# Mutating a nanobody against Cro

An arginine on one helix of Cro, from Enterobacteriaceae, offers a binder both a charged tip to pair with and a long side chain to pack against. The nanobody described here is modelled against this arginine and the helix and strand residues around it. All structures and binding effects below are computed, and only experiments could confirm them.

Target sequence: MMTFTLKDYASQVGQVRAGERLGVTQIAISKAVRSGRNIVVHVTDDGKVSAYESKPFPAKAKKNKSVKSIHSNSGSGV

Starting nanobody: QVQLVESGGGLVQVGGSLRLSCVVSGSNFRINDVGWYRQAPGKRREMVADISFQSTPKYAGSVKGRFTISRDNAKKTSYLQMNNVKPEDTGVYYCRLLSGYDYWGQGTQVTVSS

Modelled complex:
Amino acid sequence: MMTFTLKDYASQVGQVRAGERLGVTQIAISKAVRSGRNIVVHVTDDGKVSAYESKPFPAKAKKNKSVKSIHSNSGSGV
Amino acid sequence: QVQLVESGGGLVQVGGSLRLSCVVSGSNFRINDVGWYRQAPGKRREMVADISFQSTPKYAGSVKGRFTISRDNAKKTSYLQMNNVKPEDTGVYYCRLLSGYDYWGQGTQVTVSS
């Protein structure tokens, strides 16, 4: 099994492909990388790709991401 | 730093077979998809086949059933087995590492003669 930071994984495979493999948009990958989220990507020997995020406790850093997440996703709320 | 080297091109008779190889160095080959493209003189470069990092192939309609793409992660190599070749298969064949940056090989000439 191989492990990568999301930043390193996306740099190696491209953000579009990283998104496709993880079931999210390229924009979501770009935002996660730029915001410095602690995301680790696992690639198994049979090619299963998964990612896990660790978050600080308490969620002080999430306070800033919560503000950005609300504004960046508001379009779907019409 | 990333290098792709194609080999196995040459002259092949109509209906014959040829196997191309692409050796990749300087990358994490195992997590990247690999593609094969071709270009005839005066024409645009076109996709022939690609193979995902999970070894799932896809083919252009013009080669489906005749060509087989494969990969060997231990050797960092992709293969293109060309069977039942036709005159329209003539061209320069390039491998491409489908990564965050586009890496291309130098190409190998395939010439189908009658």

Residues are numbered sequentially along each chain, not by an antibody scheme. Each candidate is made from the current lead and compared with it, beginning with the starting nanobody.

## N32W

In the N32W variant, predicted recognition of the target is intact. The binder's Asn32, in CDR1, only grazes Cro's Gln12, Val13 and Arg21, whereas tryptophan packs against Val13 and hydrogen bonds to the Gln12 backbone. Elsewhere, Cro's Arg17 gains a salt bridge with binder Asp33 and trades a backbone hydrogen bond from binder Ser99 for one from Leu98, while binder Tyr101 bonds to Cro's Ser11. These additions bring no clear benefit, and the lead stays.

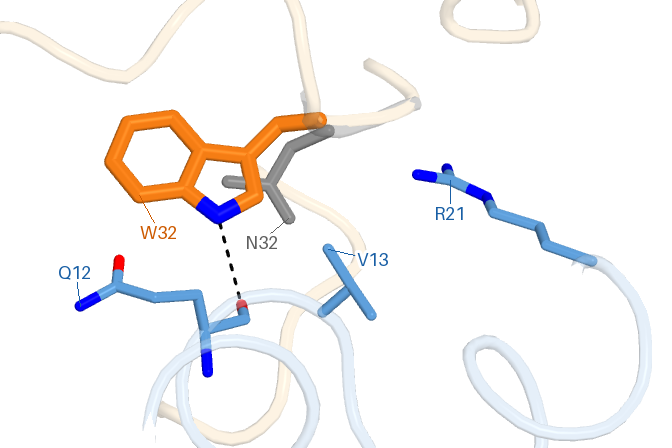
N32W beside Cro's Gln12, Val13 and Arg21, with the old side chain gray, the new one orange and target residues blue. These views use one predicted model apiece and draw its polar contacts as dashes; the text follows the consensus of the predictions, so the two can differ.

## R30K

Benchmarked against the current lead, R30K ranks about equally for predicted binding and is not adopted. Arg30, in CDR1, lies against Cro's Met2 and engages its loop residue Asp45 through a salt bridge and a hydrogen bond to the backbone. Lysine keeps only the Met2 contact, suggesting that a long, positive side chain can manage without those direct bonds.

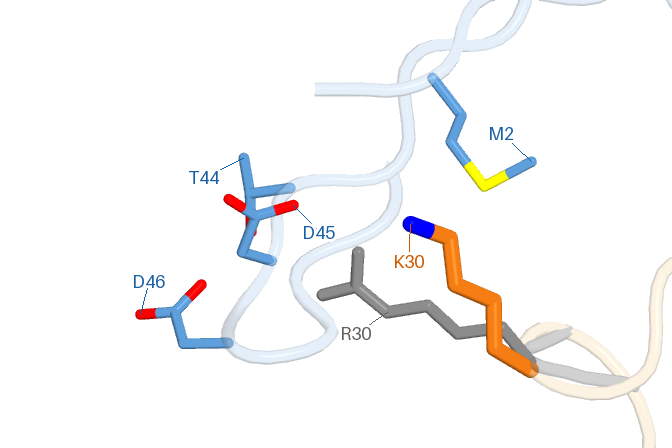
R30K with Cro's Met2, Thr44, Asp45 and Asp46.

## L98D

Put simply, L98D is predicted to make this binder stick less tightly. Leu98, in CDR3, brushes Cro's Val13 and Arg17, and aspartate forms a salt bridge with that arginine. However, binder Ser99 loses its backbone bond to Arg17, and binder Gly100 switches its backbone bond from Cro's Gln12 to Val13, while binder Asn32 picks up the Gln12 backbone. The rearrangement may cost more than the charge pair returns.

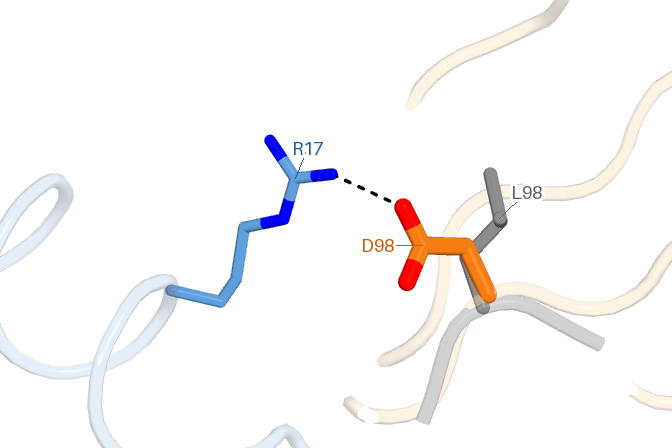
L98D with Cro's Arg17.

## I31L

In the I31L variant, modelled recognition is poorer. Ile31, in CDR1, nestles among Cro's Met2, Phe4, Tyr9, Gln12 and Val13, with its backbone bonded to Arg21. Leucine keeps that bond and reaches Cro's Val43, but lets go of Tyr9 and Val13. The backbone of Cro's Gln12 also exchanges binder Gly100 for Asn32 as a partner. Since both side chains are hydrophobic and equal in size, shape probably matters here.

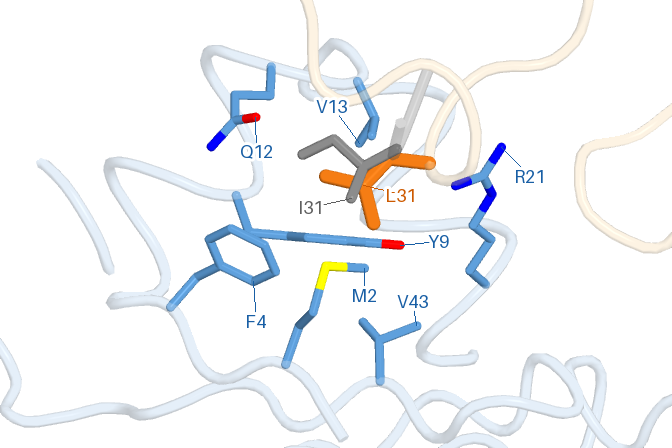
I31L among Cro's Met2, Phe4, Tyr9, Val13 and Val43.

## F53L

Against the current lead, F53L ranks far lower for predicted binding. Phe53, in CDR2, rests on Cro's Arg21, Gly47 and Val49, spanning helix and strand. The leucine variant cannot be placed reliably, so its contacts are unknown. A flat ring plausibly covers this surface better than a smaller, branched group.

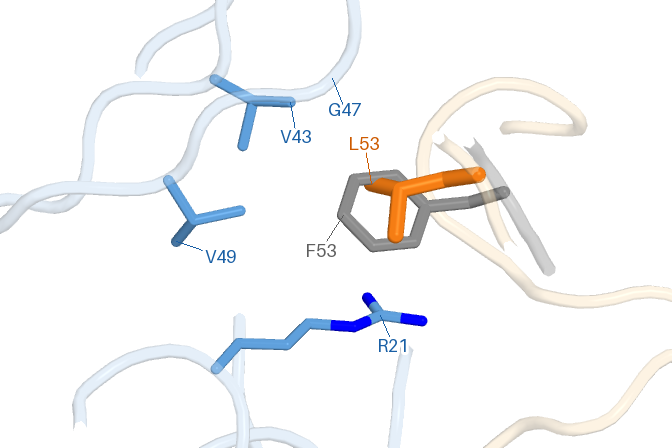
F53L with Cro's Arg21, Val43, Gly47 and Val49.

## N28D

N28D is expected to loosen the binder's hold. Asn28, in CDR1, makes only glancing contact with Cro's Phe4 and Gln12. Aspartate packs against both and bonds to Gln12 through its backbone, and binder Asp33 gains a salt bridge with Cro's Arg17. These gains do not explain the decline, though partly burying a charge could.

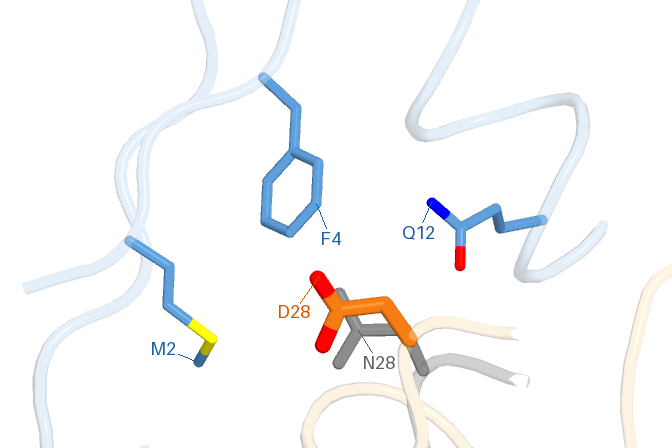
N28D with Cro's Met2, Phe4 and Gln12.

## I31V+F53Y+L98Q

With I31V+F53Y+L98Q, predicted recognition is far poorer. The mutations shorten the binder's closely packed Ile31, add a hydroxyl to its Phe53 ring and make its lightly engaged position 98 polar. No dependable binding pose emerges, and the loss cannot be assigned to any one mutation.

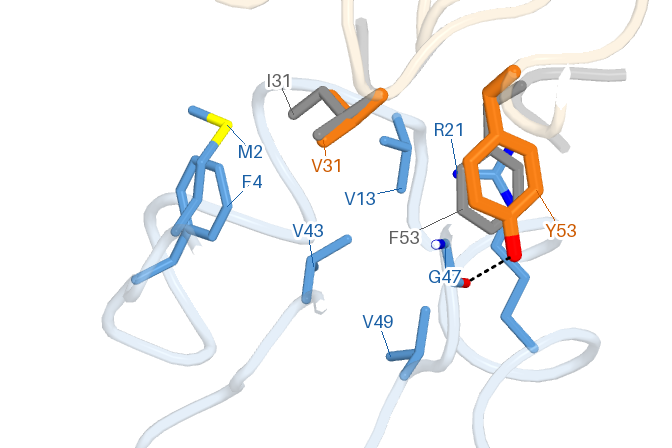
I31V and F53Y with Cro's Phe4, Val13, Arg21, Gly47 and Val49.

## N32R+F53L+G100S

Benchmarked against the current lead, N32R+F53L+G100S ranks far lower for computed binding. It puts a positive charge near Cro's Arg21, removes the CDR2 ring and adds a side chain to the CDR3 glycine that bonds to Cro's Gln12. The new contacts are uncertain. F53L alone causes a large drop, so this says little about the other two mutations.

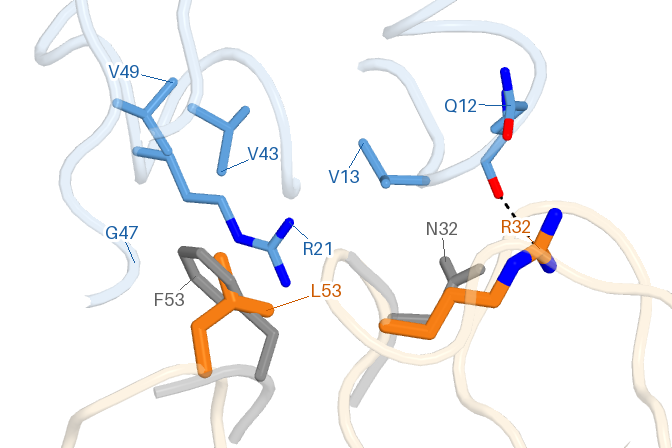
F53L and N32R with Cro's Gln12, Val13, Arg21, Gly47 and Val49.

## I31D

Put simply, I31D is predicted to make the binder stick much less tightly. A short, charged side chain replaces the isoleucine lying against Cro's Phe4, Tyr9 and Val13, and the model finds no convincing placement. This largely nonpolar patch probably cannot compensate a carboxylate for the water it must shed.

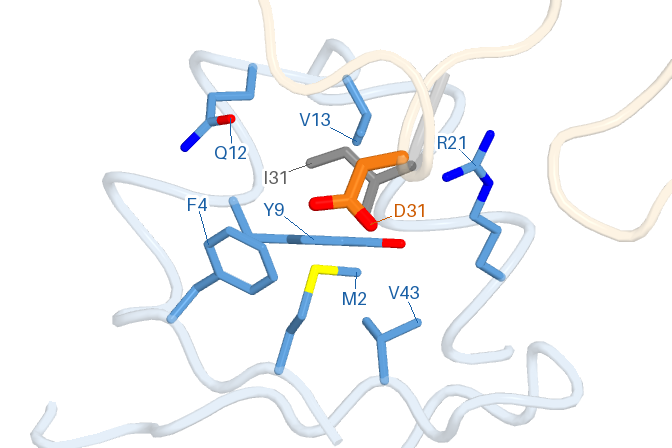
I31D laid onto the earlier design's pose, with Cro's Phe4, Tyr9, Val13 and Arg21.

## N28Y+F53P+Q54K

In the N28Y+F53P+Q54K variant, computed recognition is far poorer. Binder position 28 grows bulkier, proline replaces the Phe53 ring, and lysine replaces Gln54, the CDR2 residue that touches Cro's Gly47 and bonds to its backbone. The pose is unresolved. Losing the ring and constraining the loop is a plausible cause, but the effects are not separated.

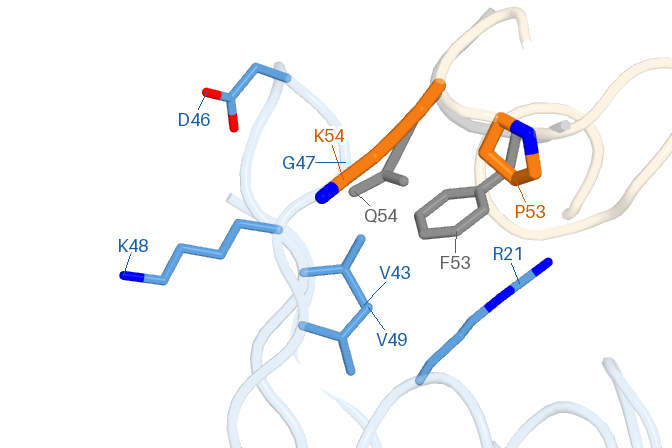
F53P and Q54K with Cro's Arg21, Asp46, Gly47, Lys48 and Val49.

## I31F

Compared with the current lead, I31F ranks far lower for predicted binding. Isoleucine's close fit beside Cro's Phe4 and Tyr9 gives way to a complex with no trustworthy geometry. Hydrophobicity alone appears insufficient, and the rigid ring may be too large.

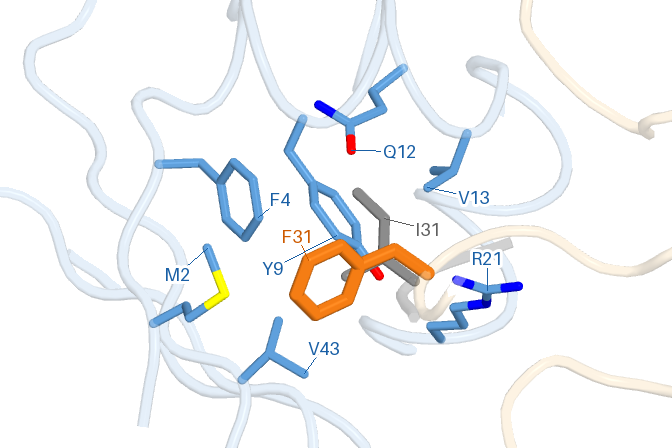
I31F among Cro's Met2, Phe4, Tyr9, Val13 and Val43.

## N32M

N32M is predicted to make the binder stick more tightly, and this candidate becomes the current lead. Methionine packs against Cro's Gln12, which asparagine only skims. Cro's Arg17 gains a salt bridge with binder Asp33 and bonds to the backbone of binder Leu98 instead of Ser99. Those same shifts accompany N32W without benefit, so the advantage may lie in methionine's slender, flexible fit.

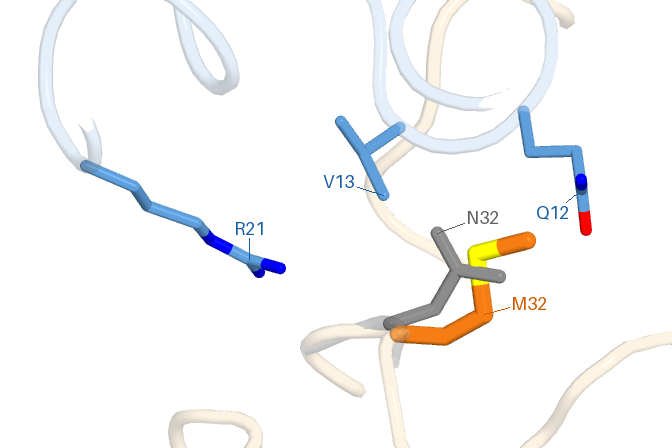
N32M with Cro's Gln12, Val13 and Arg21.

## Q54N

In the Q54N variant, predicted recognition is better, and the mutation joins N32M in the lead. Both amides sit against Cro's Gly47 and hydrogen bond to its backbone, so the contacts do not explain the gain. The shorter side chain may give up less freedom in making the same bond.

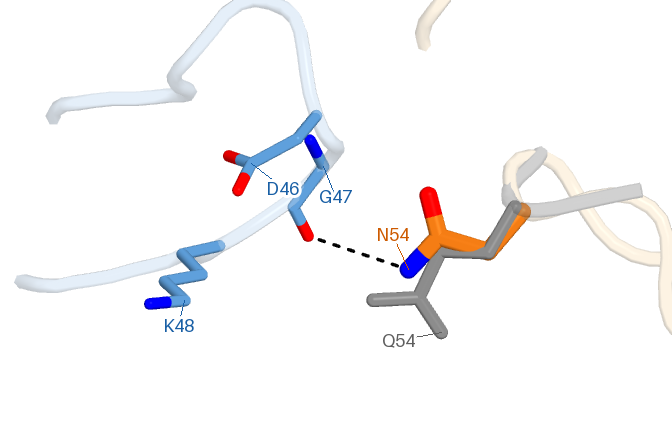
Q54N with Cro's Asp46, Gly47 and Lys48.

## F53L in the current lead

Benchmarked against the updated lead, F53L ranks far lower for modelled binding. Leucine still touches Cro's Arg21 and Gly47 but misses Val49, and binder Asn54 loses its bond to Gly47. Binder Arg30 swaps its bond to the backbone of Cro's Asp45 for a salt bridge. The ring therefore seems both to reach Val49 and to position its CDR2 neighbour.

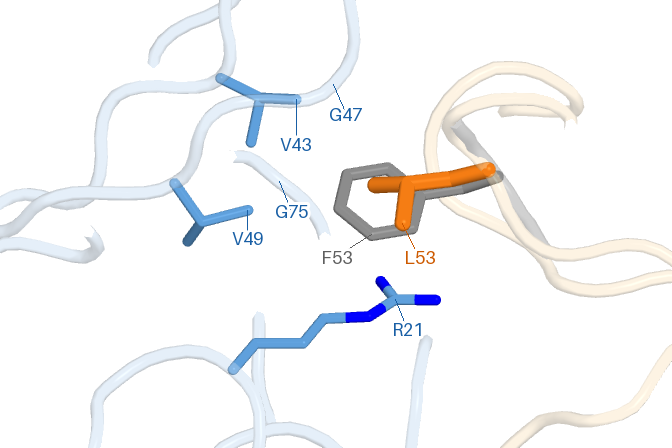
F53L, with the old binder laid onto the new pose, beside Cro's Arg21, Gly47 and Val49.

## N28T+S52N+S99G

Put simply, N28T+S52N+S99G is predicted to tighten binding, and all three mutations are carried forward. Binder Asn28, which by now lies against Cro's Met2 and hydrogen bonds to Gln12, becomes a threonine that keeps the bond but packs against Phe4. Binder Met32 also reaches Cro's Val13. Position 52 in CDR2 has no stable target contact before or after, and position 99 in CDR3 still only brushes Cro. Threonine makes the most visible change, but the credit belongs to the set.

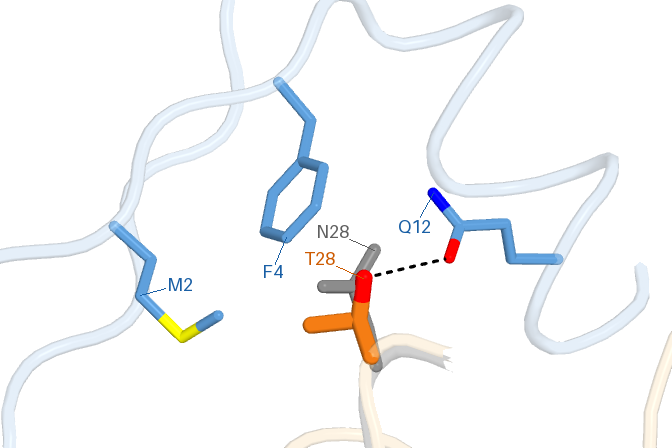
N28T with Cro's Met2, Phe4 and Gln12.

## N54H

In the N54H variant, computed recognition is poorer. Histidine keeps asparagine's packing against Cro's Gly47 and the bond to its backbone, so the contacts offer no explanation. Together with the glutamine result, this suggests that a compact side chain fits better.

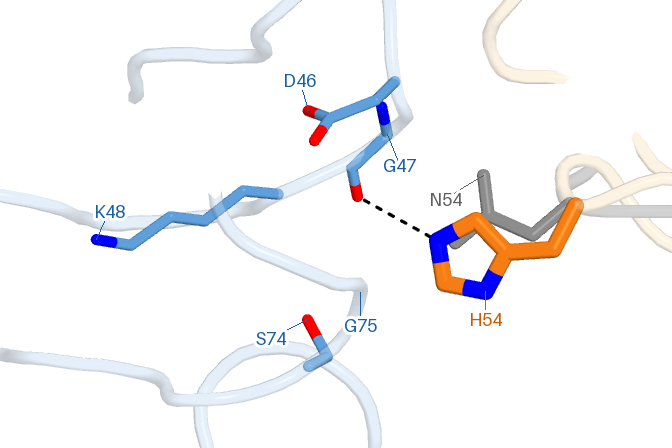
N54H with Cro's Asp46, Gly47 and Lys48.

## R30N

Against the current lead, R30N ranks lower for predicted binding. Asparagine retains the contact with Cro's Met2 but loses the bond to the Asp45 backbone. Lysine loses that bond too, without penalty in the starting design, so the missing length or positive charge is the likelier cause.

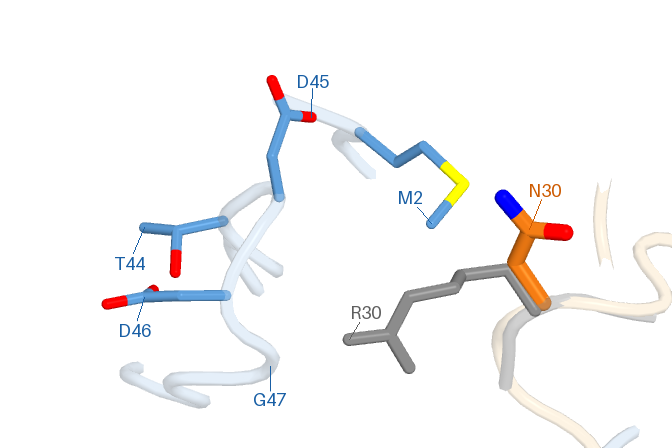
R30N with Cro's Met2, Thr44, Asp45 and Asp46.

## The resulting design

The best design carries N28T+N32M+S52N+Q54N+S99G. Its predicted binding ranks far above that of the start, and its interface is modelled with confidence.

Final sequence: QVQLVESGGGLVQVGGSLRLSCVVSGSTFRIMDVGWYRQAPGKRREMVADINFNSTPKYAGSVKGRFTISRDNAKKTSYLQMNNVKPEDTGVYYCRLLGGYDYWGQGTQVTVSS

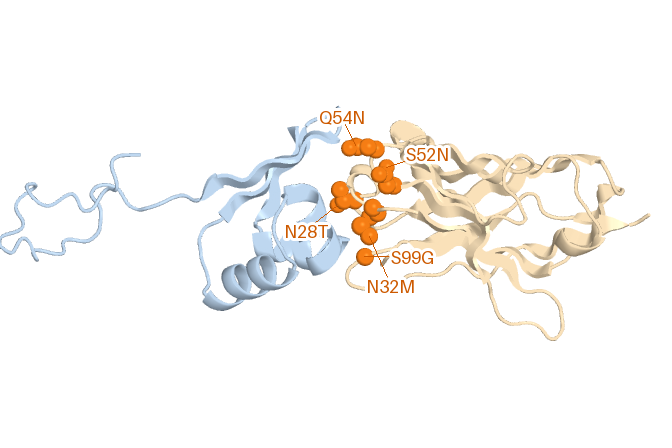
The final complex, with Cro pale blue, the nanobody pale orange and side chains that differ from the start as orange spheres.

## What Cro wants from a binder

The predictions favor an interface built on the binder's Ile31 and Phe53. Isoleucine fits among Cro's Phe4, Tyr9, Gln12, Val13 and Val43, while the phenyl ring covers Cro's Arg21, Gly47 and Val49.

Around these anchors, they favor a long, positive side chain at binder position 30 near Cro's Asp45, a flexible hydrophobic one at 32 against Cro's Gln12 and Val13, and a short amide at 54 beside Cro's Gly47. Binder Thr28 is supported only together with Asn52 and Gly99. Binder Asp33 pairs with Cro's Arg17 and Arg21, and binder Gly100 bonds to the backbone of Cro's Gln12, though neither is tested alone.

The predictions disfavor reshaping, enlarging or charging binder Ile31, removing the Phe53 ring, and placing aspartate at 28 or 98, even where it adds a hydrogen bond or salt bridge.